The target was a peptidyl-prolyl cis-trans isomerase from Cellvibrionales: MVICQNSAVSFQYTLTDEKGKEIGSSPEDHPLEYIHGLGKIIPGLERALEGKKVGDEVLVTVEPKDAYGEKFDHLINEVPRANFGENEKDLKVGRRFQANTDKGTVTVDIIALTDETVTVDGNHPLAGKTLTFDVKILEVREATKEEIESCSEEEDIKTKH

The starting binder was a 125-residue nanobody: QVQLVESGGGVVQTGDSLMLSCTVSGHLSNIYFSGWFRQTPRKQREFVAAINWLDGSIIYGNSVKGRFTVSRDNAKNMVYLRMNSLKPEDTAVYFCAVSQHLLGRPNKASNYNYWGQGTQVTVSS

The site centred on a hydrophobic patch formed by target Tyr13, Leu15, Leu32, Leu126 and Phe133, beside a loop running from Ser26 to Pro31. The binder covered both with CDR3, while CDR1 reached target Ile23 and CDR2 met target Arg96, His124 and Pro125. Numbering is sequential along each chain and follows no antibody scheme. All structures and changes in binding were computed, not measured.

## Round 1

The binder with Leu54 to Ile, Arg105 to Phe, Asn107 to Trp and Tyr112 to Asp was predicted to be a far weaker hit than the starting design. The swaps put aromatic rings where polar side chains had met target Lys40 and Glu154, and altered residues facing target His124 and His30. No reliable pose emerged, and the loss could not be assigned to one swap.

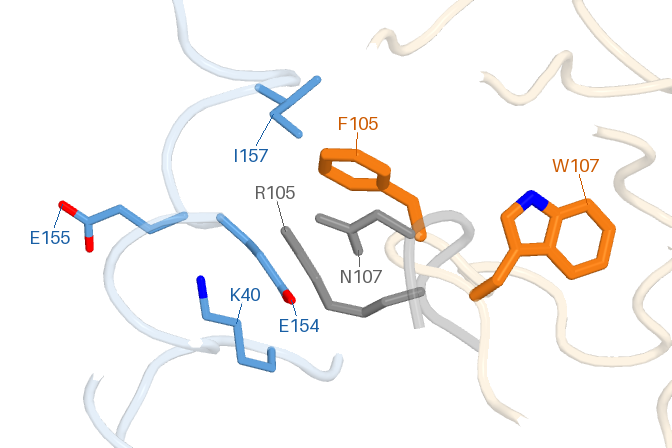
Arg105 to Phe and Asn107 to Trp, overlaid on the earlier pose, with old side chains in gray, new ones in orange and target Lys40, Glu154, Glu155 and Ile157 in blue. The close-ups each come from a single predicted structure, whose polar contacts are dashed; the description keeps to bonds found in a majority of the models.

## Round 2

In the prediction, Asn113 to His seemed unfavorable to binding when placed in the starting design. Binder Asn113 had rested against target His30. A larger ring may have fitted less easily there, although the variant's placement was too uncertain to tell.

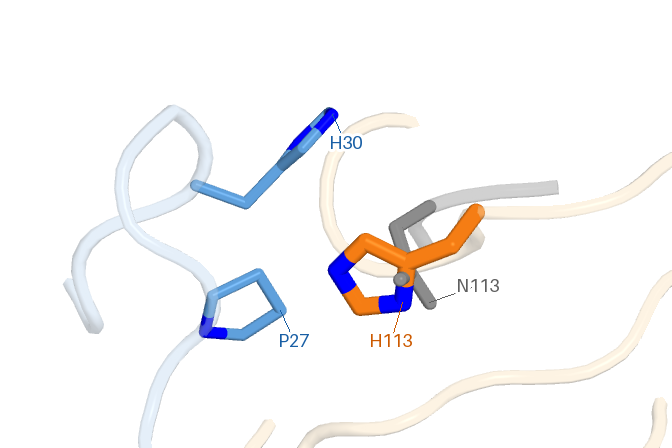
Asn113 to His, with target Pro27 and His30.

## Round 3

Leu102 to Phe was modelled as probably binding more loosely than the starting design. Binder Leu102 had nestled against target Leu15 and Leu126, its backbone hydrogen-bonded to target Tyr13. The variant had no well-defined pose. Since phenylalanine is also hydrophobic, size or shape was the likelier problem.

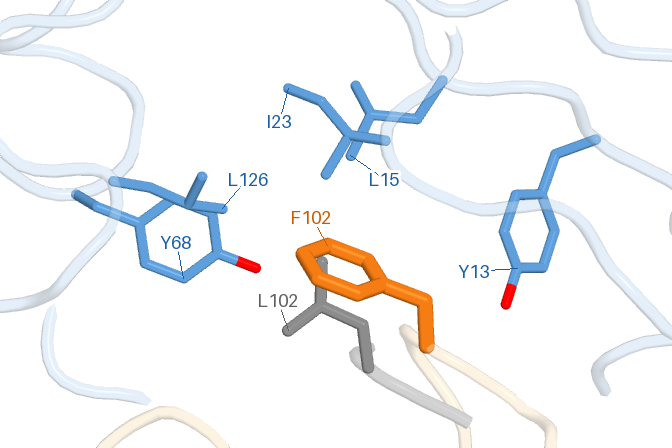
Leu102 to Phe, with target Tyr13, Leu15 and Leu126.

## Round 4

Per the model, combining Leu103 to Gln, Gly104 to Gln, Arg105 to Met and Asn111 to Ser probably impaired recognition severely relative to the starting design. Binder Leu103 had lain against target Tyr13, Leu32 and Phe133, where burying a polar amide could be costly. With four swaps and no dependable structure, that was only one possible cause.

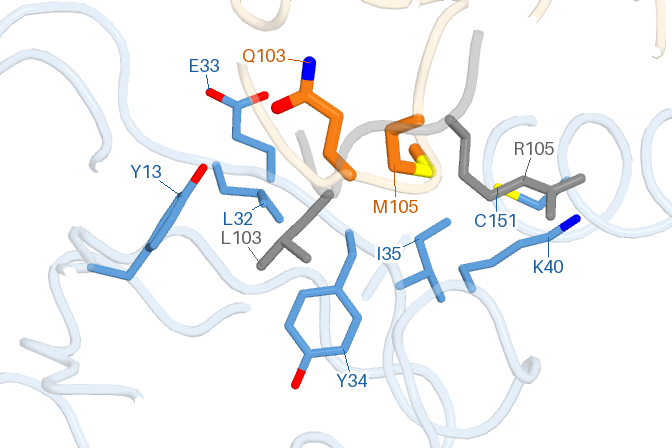
Leu103 to Gln and Arg105 to Met, with target Tyr13, Leu32, Tyr34 and Lys40.

## Round 5

The mutant carrying Trp53 to Leu, Gln100 to Leu, Arg105 to Ser and Asn111 to Gln was expected to bind less avidly than the starting design. Binder Gln100 and Arg105 had contacted target Pro27 and Lys40, respectively, whereas the other two residues only grazed the surface. The mutant could not be placed with confidence, leaving the cause unresolved.

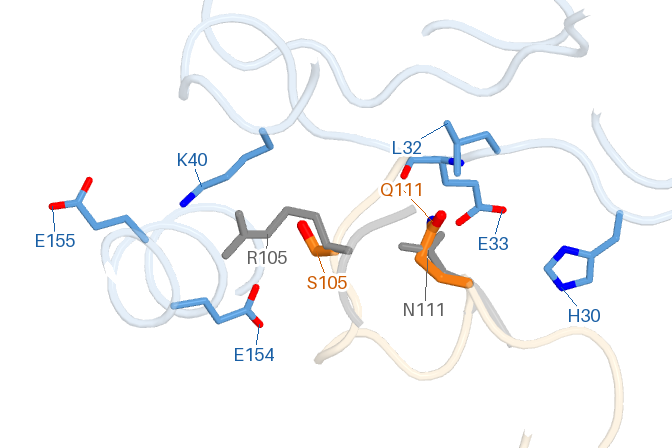
Arg105 to Ser and Asn111 to Gln, overlaid on the earlier pose, with target His30, Glu33 and Lys40.

## Round 6

With Ser34 to Met, Leu102 to Pro, Leu103 to Ile and Asn113 to His, the binder was a much weaker predicted hit than the starting design. No clear pose was found. Binder Ser34 had made no consistent contact, but both leucines had occupied the hydrophobic patch. Proline lacks a backbone NH and might have disrupted the bond to target Tyr13. Asn113 to His had cost less alone, suggesting that the other swaps added to the loss.

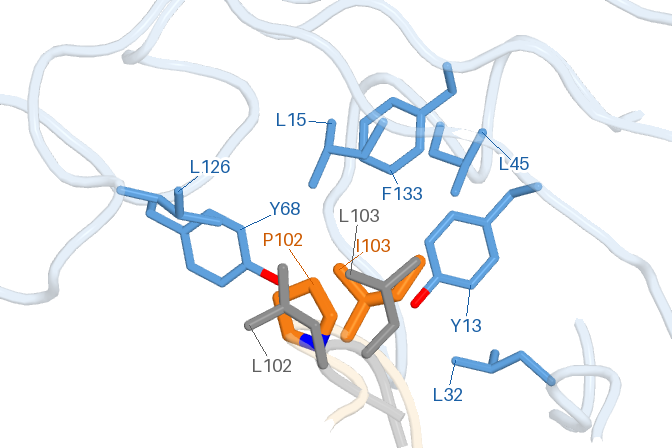
Leu103 to Ile and Leu102 to Pro, with target Tyr13, Leu15, Leu32 and Phe133.

## Round 7

Leu54 to Ala, placed in the starting design, appeared unfavorable to computed binding. Binder Leu54 had leaned on target His124 and Pro125 and made a backbone hydrogen bond to target Arg96. Alanine could in principle keep that bond, so lost side-chain packing was the plausible cause, though no trustworthy pose confirmed it.

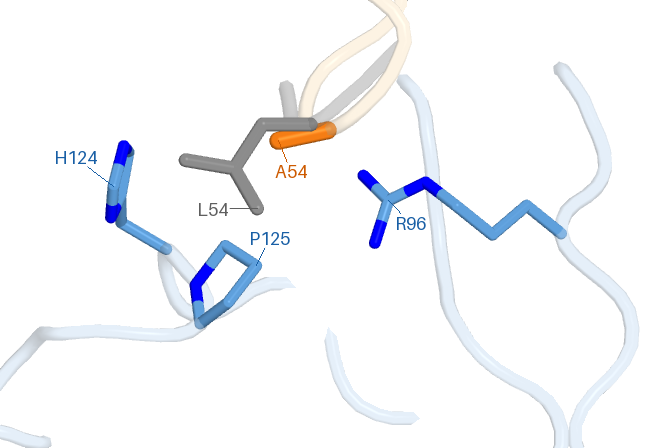
Leu54 to Ala, with target Arg96, His124 and Pro125.

## Round 8

The combination of Tyr32 to Asp, Gly56 to Met, Leu103 to Phe and Gly104 to Glu was modelled as probably far looser than the starting design. It removed the tyrosine bonded to the backbone of target Ile23, enlarged a residue in the hydrophobic patch and replaced two flexible glycines that had only brushed the target. Any of these could have mattered, and the new geometry was uncertain.

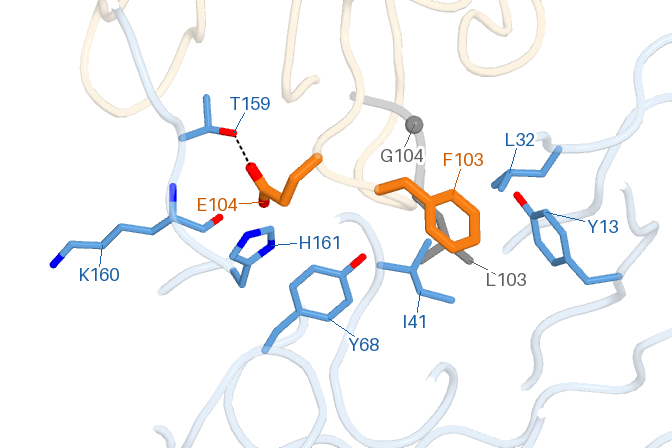
Leu103 to Phe and Gly104 to Glu, with target Tyr13, Leu32, Ile41 and Tyr68.

## Round 9

According to the model, Asn30 to Arg probably enhanced recognition relative to the starting design. Asn30, in CDR1, had scarcely reached target Ile23, whereas the longer, positively charged arginine formed a salt bridge with target Glu22. This apparently outweighed the loss of a bridge between binder Lys108 and target Glu154. The swap was carried forward, and this variant became the best design so far.

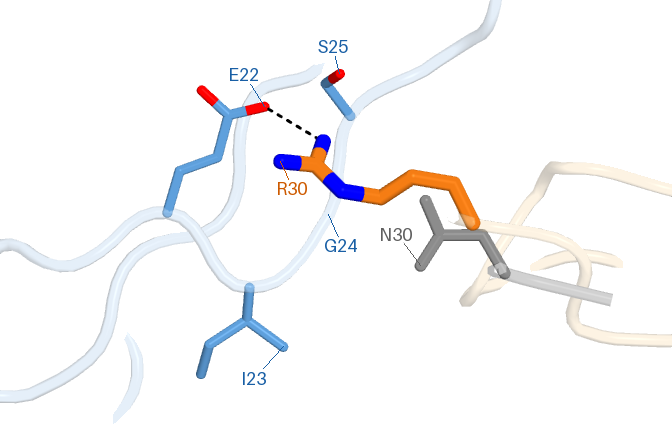
Asn30 to Arg, with target Glu22, Ile23, Gly24 and Ser25.

## Round 10

The binder with Leu54 to Glu, His101 to Pro, Gly104 to Ser and Tyr112 to Pro was predicted to be a far weaker hit than the best design so far. Binder His101 had hydrogen-bonded to target Tyr13 and His30, and the backbone of binder Tyr112 to that same histidine. Prolines could have broken these bonds, while glutamate put a charge where leucine had met target His124, Pro125 and Leu126. No firm pose was obtained, and the effects could not be separated.

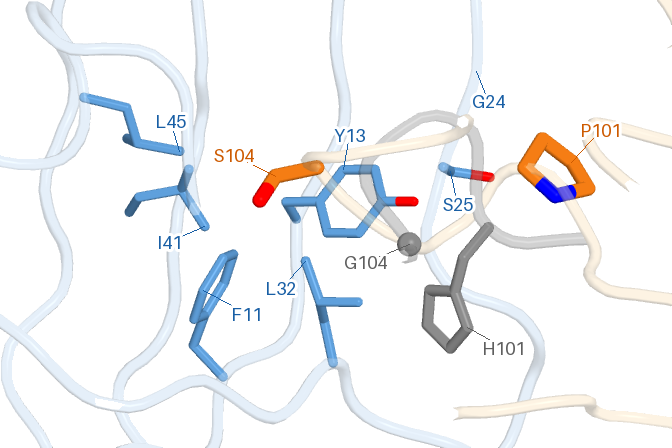
His101 to Pro and Gly104 to Ser, overlaid on the earlier pose, with target Tyr13, Ser25 and Leu32.

## Round 11

The Leu103 to Gly mutant was expected to bind far less avidly than the best design so far. Binder Leu103 had sat among target Phe11, Tyr13, Leu32 and Phe133, and without it no convincing complex formed in the prediction. Glycine presumably left this pocket empty and made CDR3 more flexible.

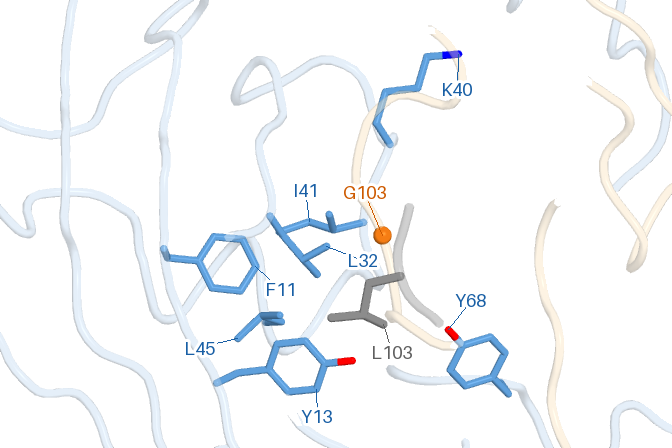
Leu103 to Gly, with target Phe11, Tyr13, Leu32 and Ile41.

## Round 12

Tyr32 to Leu seemed strongly unfavorable to predicted binding in the best design so far. Tyr32, in CDR1, had hydrogen-bonded to the backbone of target Ile23. Leucine has neither the hydroxyl nor the reach of tyrosine, which could explain the loss, although the variant's pose remained unsettled.

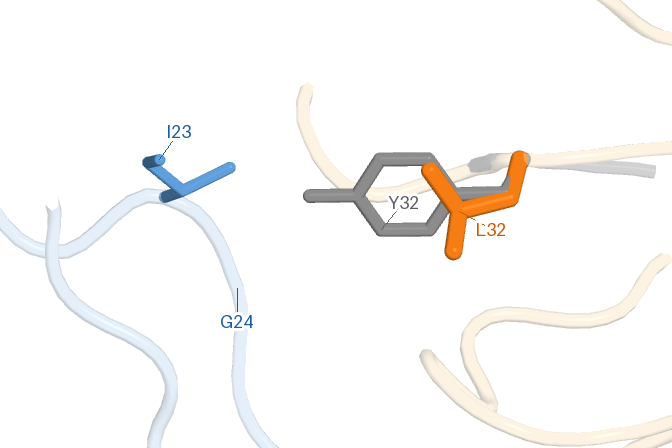
Tyr32 to Leu, overlaid on the earlier pose, with target Ile23 and Gly24.

## Round 13

Together, Gly56 to Ser, Leu103 to Tyr, Gly104 to Ser and Tyr112 to Ser gave a binder modelled as probably much looser than the best design so far. A bulky ring with a hydroxyl may have suited the pocket around target Phe11 and Phe133 poorly. The three serines could also have contributed, and no reliable structure was available to distinguish these causes.

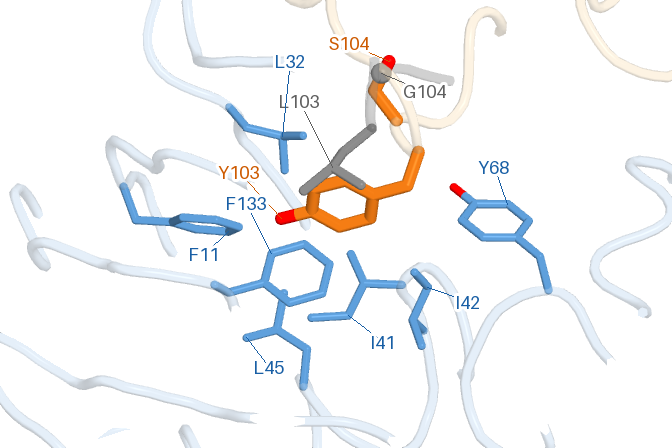
Leu103 to Tyr and Gly104 to Ser, with target Phe11, Leu32, Ile41 and Phe133.

## Round 14

Per the model, Leu102 to Ile probably enhanced recognition greatly over the best design so far. Isoleucine kept the backbone bond to target Tyr13 and the contact with target Leu15, but its packing shifted from target Leu126 to Tyr13. Further along CDR3, target Glu33 gained a contact with binder Lys108, a hydrogen bond with binder Ser110 and, through its backbone, another with binder Asn111. Branching closer to the main chain may have seated the whole loop better. The swap was kept alongside Arg30.

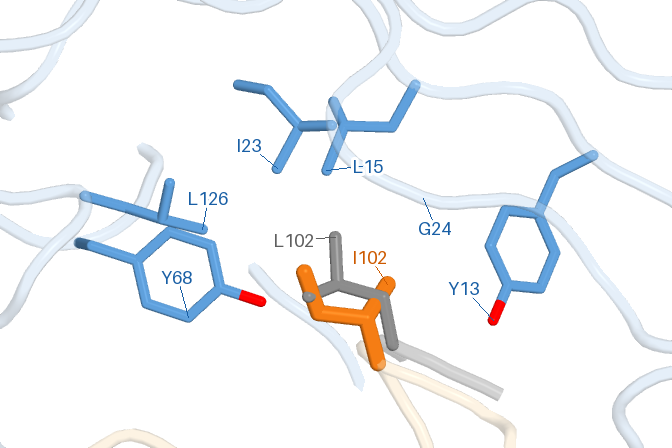
Leu102 to Ile, with target Tyr13, Leu15, Ile23 and Leu126.

## Round 15

The His101 to Met mutant was predicted to bind much less avidly than the best design so far. Binder His101 had fitted against target Ser26, Pro27, His30, Pro31 and Leu32, hydrogen-bonding to target Tyr13 and to both the side chain and backbone of target His30. Methionine gave no credible pose, probably because a flexible, nonpolar chain could not replace that network.

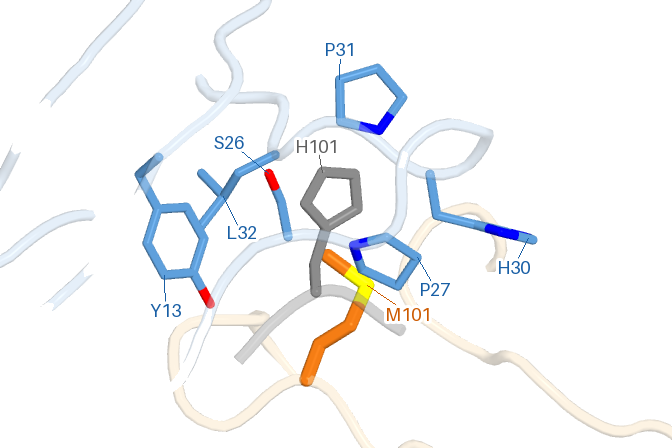
His101 to Met, with target Tyr13, Ser26, Pro27 and His30.

## Round 16

The binder with Asn113 to His, now alongside Arg30 and Ile102, was a weaker predicted hit than the best design so far. Histidine touched target Pro27 and His30 just as asparagine had. However, binder His101 lost its packing and side-chain hydrogen bond with target His30, and binder Arg30 lost its bridge to target Glu22. The penalty, which echoed round 2, thus appeared to be indirect.

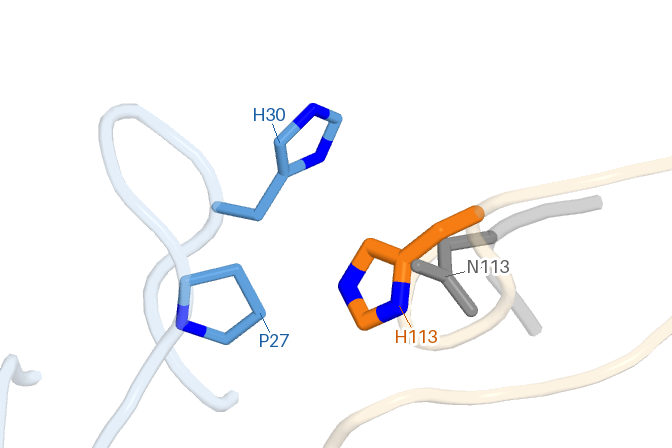
Asn113 to His, with target Pro27 and His30.

## Round 17

Placed together in the best design so far, Leu28 to Thr, Ser29 to Asp, Arg105 to Pro and Pro106 to Arg seemed favorable to predicted binding. Binder Arg105 had by then formed a salt bridge with target Glu154 and a bond to the backbone of target Glu155, but lay near the like charge of target Lys40. Pro105 gave up those bonds and that charge, resting on target Tyr34 and Lys40, while the backbone of binder Arg106 made a new bond to target Glu154.

Elsewhere, binder Ile102 reached target Ile23, binder Leu103 traded target Phe11 for Ile41, and binder Lys108 formed a salt bridge with target Glu147. Binder positions 28 and 29 had no stable contact before or after. A reshaped CDR3 with less repulsion was a plausible explanation, but no swap was tested alone. All four were carried forward.

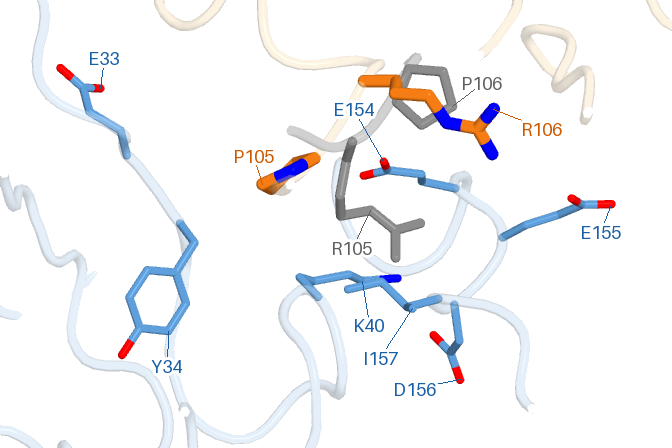
Arg105 to Pro and Pro106 to Arg, with target Tyr34, Lys40, Glu154 and Glu155.

## Round 18

Ile59 to Val was modelled as probably indistinguishable in binding from the best design so far. The smaller CDR2 side chain still met target Glu154 and also touched Glu155, while binder Tyr112 lost its backbone bond to target His30. These changes may have been minor or offsetting, and the swap was not kept.

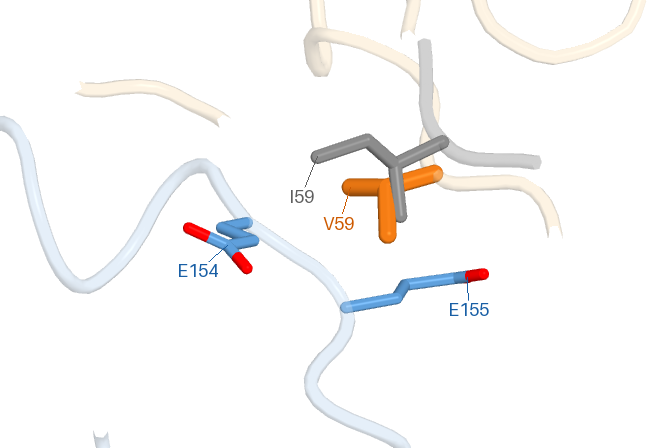
Ile59 to Val, with target Glu154 and Glu155.

## The resulting design

The best design overall came from round 17: QVQLVESGGGVVQTGDSLMLSCTVSGHTDRIYFSGWFRQTPRKQREFVAAINWLDGSIIYGNSVKGRFTVSRDNAKNMVYLRMNSLKPEDTAVYFCAVSQHILGPRNKASNYNYWGQGTQVTVSS

It carried Leu28 to Thr, Ser29 to Asp, Asn30 to Arg, Leu102 to Ile, Arg105 to Pro and Pro106 to Arg. Its interface was modelled with confidence, and it was predicted to bind far better than the starting design.

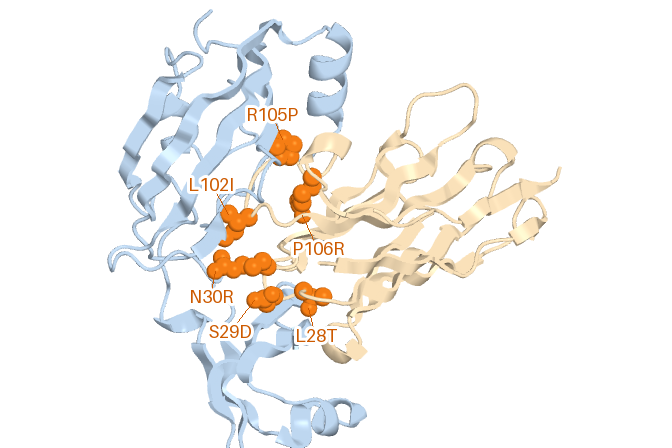
The whole final complex, with the target in pale blue, the binder in pale orange and side chains that differ from the start as orange spheres.

## What the predictions favored

The predictions favored a binder anchored by CDR3 positions 101 to 103: histidine at 101 to hydrogen-bond with target Tyr13 and His30, isoleucine at 102 against target Tyr13, Leu15 and Ile23, and leucine at 103 in the pocket lined by target Leu32, Ile41 and Phe133. Support came from binder Tyr32 bonding to the backbone of target Ile23, binder Leu54 covering target His124 and Pro125, and binder Asn113 beside target His30. Binder residues 110 to 112 added hydrogen bonds to target His30 and Glu33.

At the rim, the predictions favored complementary charge, most clearly arginine at binder position 30 opposite target Glu22. Proline at 105, beside target Lys40, and arginine at 106 were favored only as part of a group.

The single swaps argued against methionine at 101, phenylalanine at 102, glycine at 103, leucine at 32, alanine at 54 and histidine at 113. Every combination that replaced binder Leu103 also fared far worse, though other swaps may have shared the blame. In the core, hydrophobicity alone appeared insufficient, and the predictions rewarded aliphatic side chains of closely fitting shape with the surrounding hydrogen bonds left intact.